# Editing a minibinder against a Methylobacillus lysozyme inhibitor domain

The target was a C-type lysozyme inhibitor domain-containing protein from Methylobacillus.

Target sequence: MKHVSLMLLCCLPLGACHSGSGPQARLYQCESGGVAQVAYTQDKAVLQYQENTHTLTQAISASGARYRNDALEWWSKGDEATLFTDDHGNAGDILDRCRHVPHH

Starting binder: SILDKLLEVIKELTSEEVREAYKKAIEKLLKAPEIGISVETFEMVADDVIDLIKYLLKEYPNASEEDKRILRESIERLRELYEEYKRANQ

In silico complex, binder last:
Amino acid sequence: MKHVSLMLLCCLPLGACHSGSGPQARLYQCESGGVAQVAYTQDKAVLQYQENTHTLTQAISASGARYRNDALEWWSKGDEATLFTDDHGNAGDILDRCRHVPHH
Amino acid sequence: SILDKLLEVIKELTSEEVREAYKKAIEKLLKAPEIGISVETFEMVADDVIDLIKYLLKEYPNASEEDKRILRESIERLRELYEEYKRANQ
Repeated sequence: MKHVSLMLLCCLPLGACHSGSGPQARLYQCESGGVAQVAYTQDKAVLQYQENTHTLTQAISASGARYRNDALEWWSKGDEATLFTDDHGNAGDILDRCRHVPHH
Repeated sequence: SILDKLLEVIKELTSEEVREAYKKAIEKLLKAPEIGISVETFEMVADDVIDLIKYLLKEYPNASEEDKRILRESIERLRELYEEYKRANQ
């Protein structure tokens, strides 16, 4: 959802709150018992995990797709994805292992 | 080492940006015993490097024979590193 508010007509700075799911959002069931919901764009992933939202930027990879910021790395491969802590720009410890739920 | 030669082949065939990303990946693998990353994390990082190498072999069939040799030998080296790490962390 592009942030093209009706801003010119409304004069209110109501932010573009993305609905939690983008056009290509995927739901994952995680070994922690929780769920992750990820909306993928061309170069970003917006991850909802444990009631927090993280904006992650795609990193270079040849295997699957990696998305990271200063706190986390989300590495998806097929129906599986692994969540890592960040360790100063490198994948740190594994925080969770998740599997895509087939229903959109 | 063969992995240093790999990084130069990556730069030649792709870019400095890609070489730097994979330099960080290779350094993580080499420092893994000191850092103590899980065997699963090691495998994921090593497989990503191997997949890049396989991609380069497929997309650059006209690369020099020396470059192709470096690419194939690097796959073998990465597999050796993984098996060594797996044994050390059983």

Nothing here was measured; the structures and binding effects are all computational predictions.

## K28M, E40N and M44L

On binder helix 2, K28 hydrogen-bonded to the backbone of target A91. On helix 3, E40 touched target I94 and formed a salt bridge with R97, while M44 lay against target W75, T82 and F84. The triple variant was predicted to bind far worse than the starting design. It had no reliable pose, and the effects of the edits could not be separated.

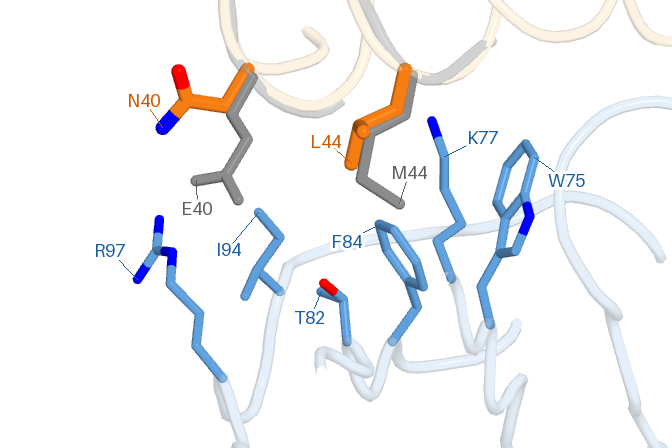
M44L and E40N on the earlier pose, with old side chains gray, new ones orange, and target W75, T82, F84, I94 and R97 blue. Throughout, dashed lines are the polar contacts of just the one model drawn; the discussion ignores those that don't recur across predictions.

## K28L

This edit replaced only the lysine that bonded to target A91. Owing to K28L, the modelled complex weakened. Leucine touched target N90, but the A91 bond disappeared, as did binder L52's contact with target A62. A purely nonpolar side chain probably suited this polar edge less well.

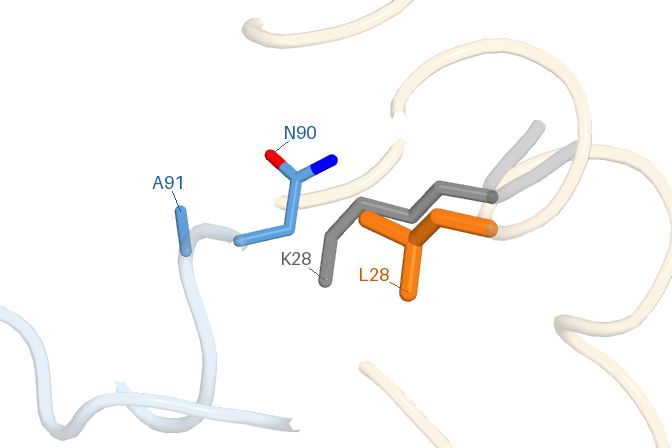
K28L beside target N90 and A91.

## T41R

Binder T41, on helix 3, rested against target F84. Here T41R sharply lowered predicted binding. Arginine kept that contact and gained a salt bridge with target E73, but sat near target R66. Binder K28 also lost its A91 bond and approached target R68. Repulsion between the positive charges likely outweighed the new bridge.

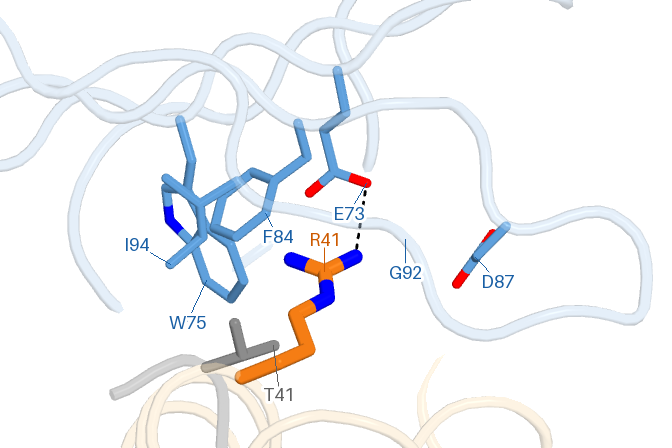
T41R among target E73, W75 and F84.

## Y22I, E40W and D48Q

Binder Y22, on helix 2, bonded to the backbone of target A62, and E40 paired with target R97. D48, on helix 3, nestled against target W75 and the S61–S63 loop, hydrogen-bonding to the loop backbone. Against the target, these edits made for a far worse predicted binder. No dependable pose emerged, perhaps because several polar anchors changed together.

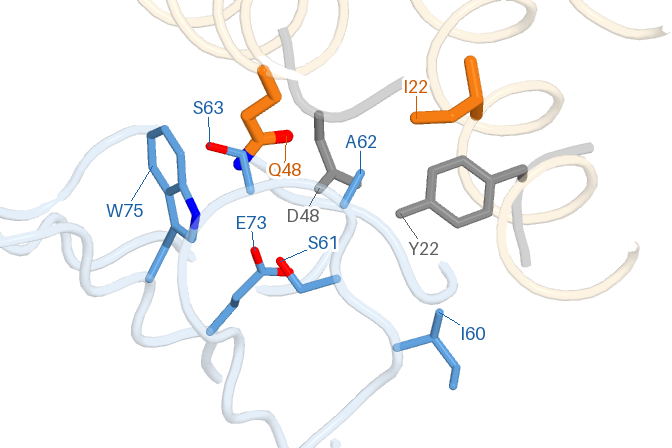
D48Q and Y22I near target I60, S61, A62, S63 and W75.

## E17D, M44S and D48H

Binder E17, on helix 2, touched target I60, M44 covered the target's aromatic patch at W75 and F84, and D48 held the target loop. This variant was expected to bind far worse. Its placement was uncertain, but serine offers little nonpolar surface and histidine is a bulky substitute for aspartate, so either could have contributed.

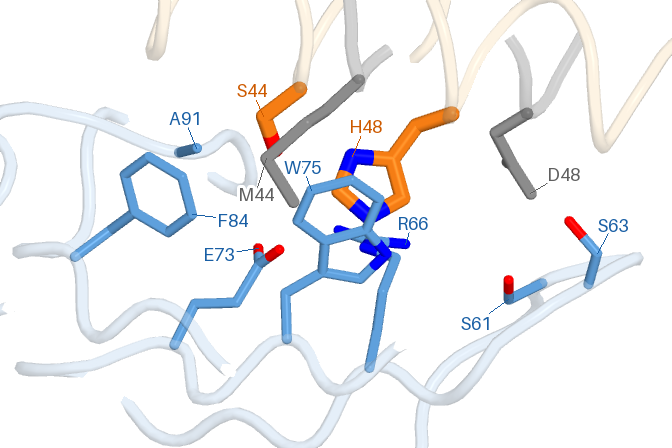
D48H and M44S near target S61, S63, W75 and F84.

## E17A, K28D and E40D

These edits shortened the binder side chains that reached target I60, A91 and R97, respectively, and reversed the charge at position 28. With them, the computed complex weakened greatly and had no trustworthy pose. Lost reach and the charge reversal were both plausible causes.

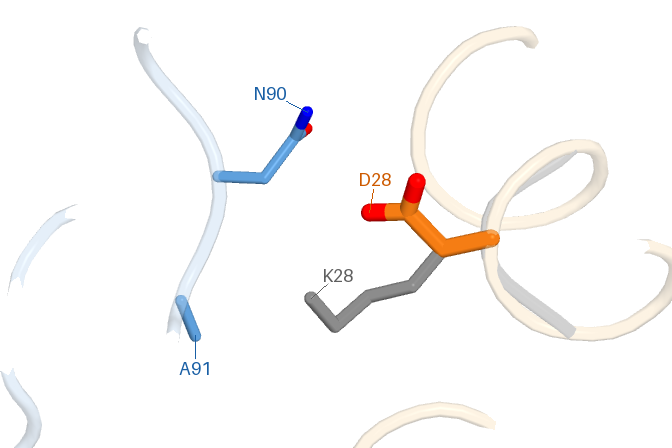
K28D on the earlier pose, beside target N90 and A91.

## L52Q

Binder L52, on helix 3, leaned on target A62. Here L52Q lowered predicted binding steeply, leaving no convincing pose. Polar glutamine was probably a poor partner for alanine's methyl group, though it may also have disturbed the binder's own packing.

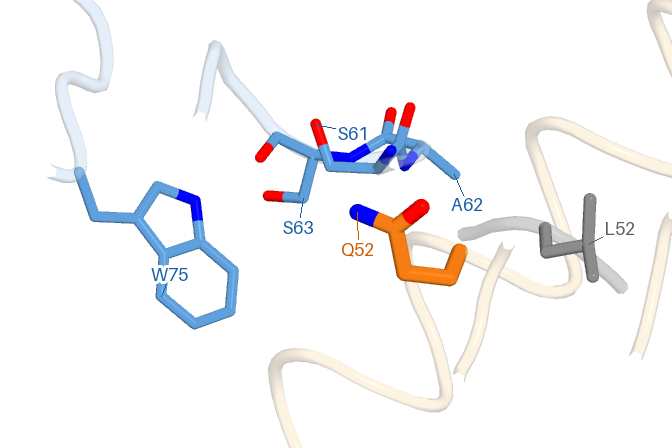
L52Q on the earlier pose, near target S61, A62, S63 and W75.

## D51S

Binder D51, on helix 3, touched and hydrogen-bonded to target S63. Against the target, D51S made for a better predicted binder, which replaced the start as the running best. Serine touched target A62 instead, and salt bridges appeared from binder D47 to target K77 and from binder D48 to target R66. The smaller, neutral residue may have let those neighbouring acids settle closer to their partners.

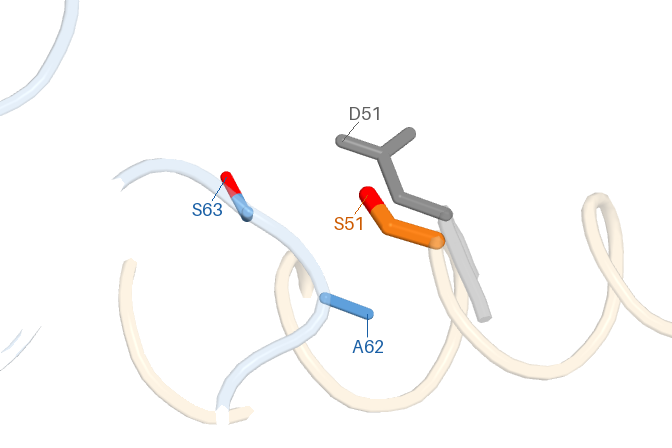
D51S beside target A62 and S63.

## K28I, M44V and D48L

In the running best, K28 met target D87, N90 and A91, M44 touched target W75 and F84, and D48 engaged the target loop and R66. The variant carrying these edits was predicted to bind far worse. It could not be placed reliably, possibly because isoleucine and leucine cannot replace side-chain salt bridges or hydrogen bonds.

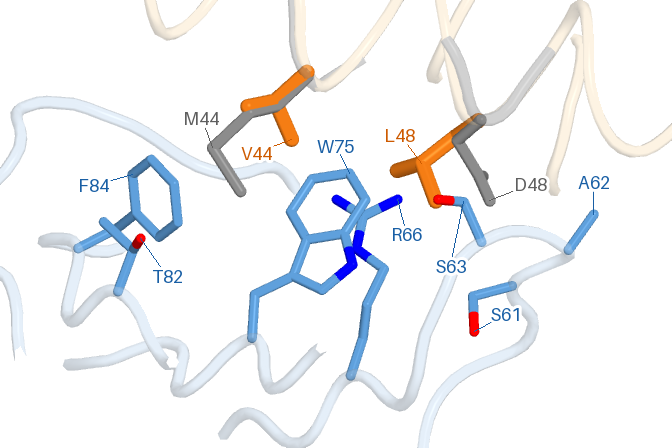
D48L and M44V on the earlier pose, near target A62, S63, R66, W75 and F84.

## K28G, S38V and D48F

Binder K28 and D48 paired with target D87 and R66, while S38, in a binder loop, only grazed target I94. Owing to these edits, the modelled complex weakened severely. No clear pose remained. Glycine can destabilize a helix, and phenylalanine likely fitted poorly against the polar loop backbone.

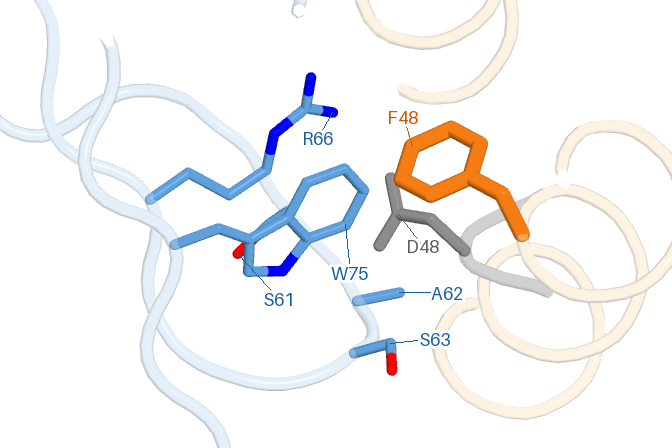
D48F on the earlier pose, near target S61, A62, S63, R66 and W75.

## M44F, S51D and S74I

Binder M44 lay on target W75 and F84, S51 touched target A62, and S74, on helix 4, had no consistent target contact. Here the edits greatly lowered predicted binding. F44 added contacts with target K77 and T82, D51 touched target A62 and S63, and I74 stayed off the interface. The salt bridges from binder D47 and D48 vanished. That loss, or an effect of I74 on the binder's fold, may have been responsible.

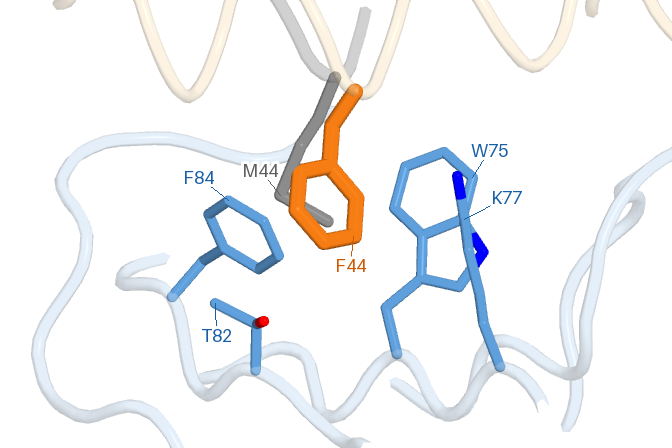
M44F against target W75, K77, T82 and F84.

## D48L

Binder D48 bonded to the backbone of target A62 and S63 and paired with R66. Against the target, D48L alone made for a far worse binder in the prediction, with no credible pose. This suggested that the carboxylate was an anchor, since leucine has a similar shape but cannot accept hydrogen bonds.

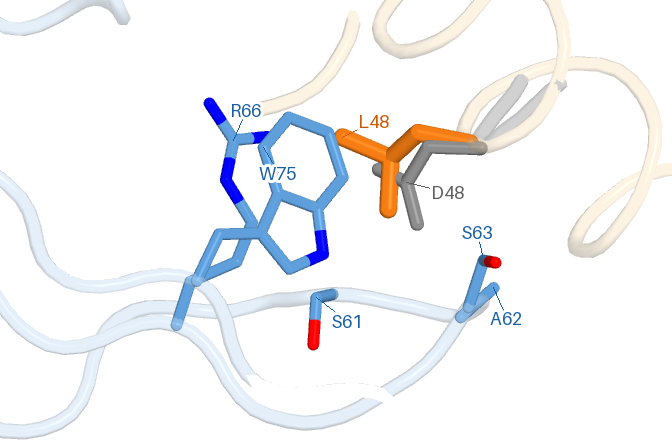
D48L on the earlier pose, facing target A62, S63, R66 and W75.

## T41I, D47Y and D48Q

In the running best, T41 touched target F84 and A91 and bonded to the G92 backbone. D47, also on helix 3, engaged target S63 and K77, beside D48 on the target loop. This variant was computed to bind far worse. Its pose was unresolved, plausibly because a hydroxyl and neighbouring negative charges were removed from their partners at once.

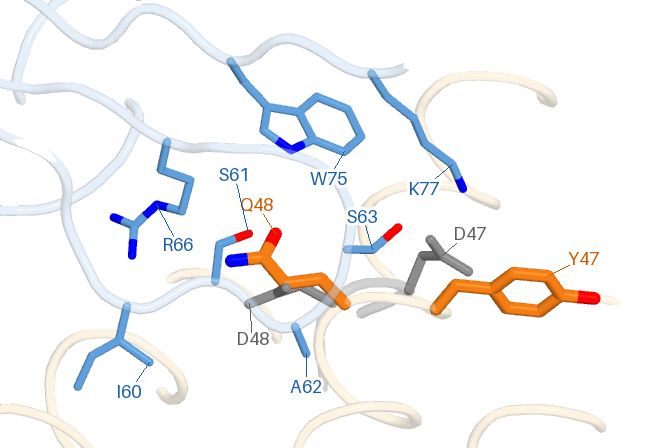
D48Q and D47Y near target S63, R66, W75 and K77.

## V45S

Binder V45, on helix 3, only brushed target W75. Owing to V45S, the predicted complex weakened drastically and lacked a settled pose. So slight a contact did not explain the result; valine may have supported the binder's own core.

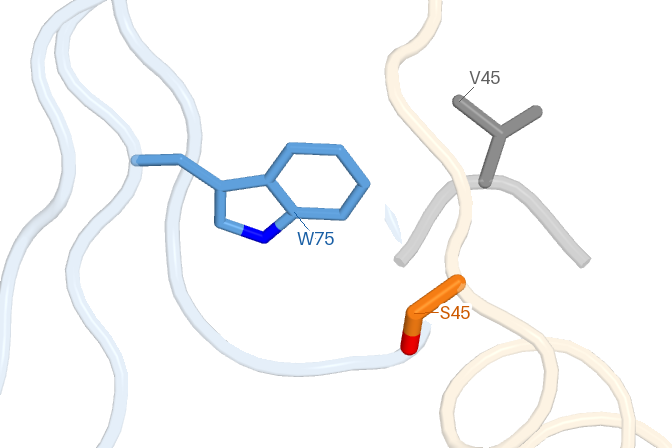
V45S on the earlier pose, beside target W75.

## E17S

Binder E17 lay against target I60. Here E17S lowered modelled binding by a wide margin. Serine scarcely reached I60, and binder T41 lost its hold on target A91 and G92, although binder V45 now pressed on target W75. Glutamate's longer carbon chain may have helped seat the whole binder.

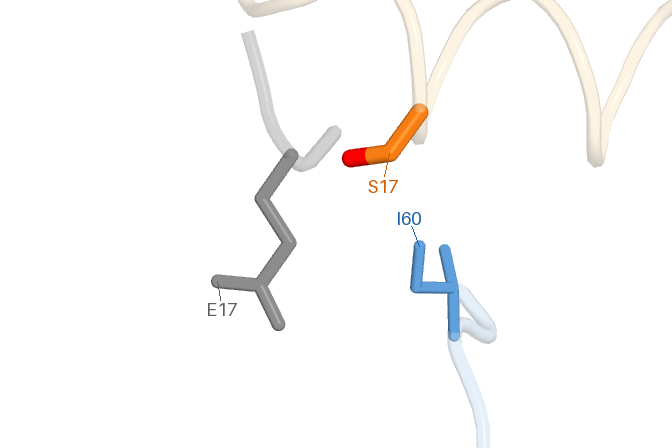
E17S beside target I60.

## K28Y, M44F and S51D

Binder K28 formed a salt bridge with target D87, touched N90 and bonded to A91. M44 covered target W75 and F84, and S51 touched target A62. Against the target, these edits made for a far better predicted binder, which became the running best.

Y28 lay across target D87, N90 and A91, hydrogen-bonding to D87 and the A91 backbone. F44 spanned target W75, K77, T82 and F84. Binder D51 and D48 both bonded to target S63, though the D47 and D48 salt bridges were lost. Tyrosine probably helped by combining a broad ring with a polar tip. The earlier variant with M44F and S51D pointed the same way, but it also carried S74I, so K28Y was never isolated.

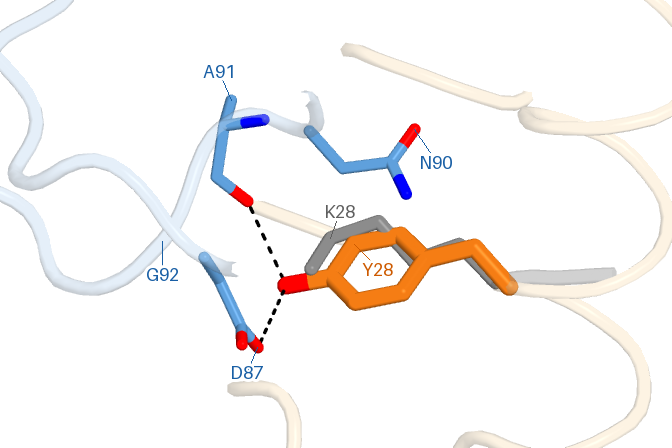
K28Y among target D87, N90, A91 and G92.

## Y22L, E40Y and T41K

Binder Y22 engaged target I60 and A62, E40 met target I94 and R97, and T41 contacted target F84, A91 and G92. This variant was predicted to bind far worse than the running best. No reliable pose was found. Lost polar contacts were a likely cause, and lysine at 41 may have met the same repulsion as arginine.

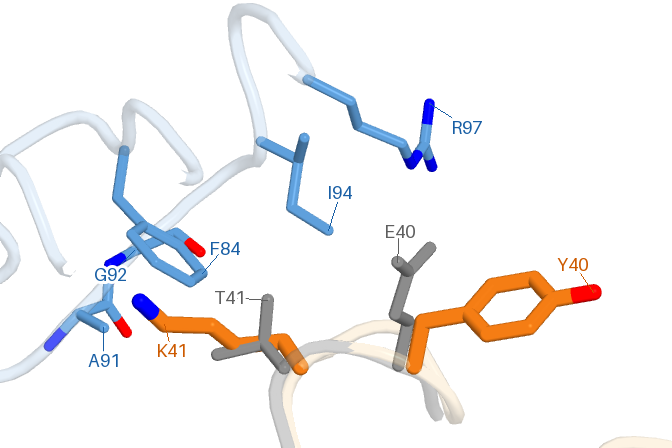
T41K and E40Y on the earlier pose, near target F84, A91, G92, I94 and R97.

## What the predictions favored

The best design overall came from K28Y, M44F and S51D, and was predicted to bind far better than the start. Because S51D restored the original residue, its net edits were K28Y and M44F.

Final binder: SILDKLLEVIKELTSEEVREAYKKAIEYLLKAPEIGISVETFEFVADDVIDLIKYLLKEYPNASEEDKRILRESIERLRELYEEYKRANQ

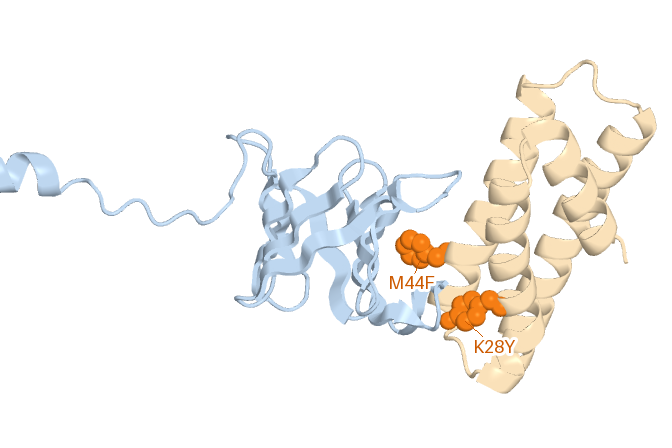
The final complex, with the target pale blue, the binder pale orange, and the K28Y and M44F side chains as orange spheres.

The predictions favored a binder that gripped the target's I60–S63 loop while covering the strands around W75 and F84. At the loop, they favored aspartate at binder position 48 for backbone hydrogen bonds, supported by E17, A21 and Y22 around target I60 and nonpolar L52 against target A62. Position 51 depended on context: serine improved the start, yet the best design carried aspartate.

Over the strands, the favored combination placed binder F44 on the aromatic patch and Y28 along target D87, N90 and A91. It kept small, polar T41 by target G92, acidic E40 by target R97, and nonpolar V45.

The predictions disfavored leucine at binder position 28 or 48, arginine at 41, serine at 17 or 45, and glutamine at 52. Every variant that replaced D48 was predicted to bind far worse, making that aspartate the first residue to preserve.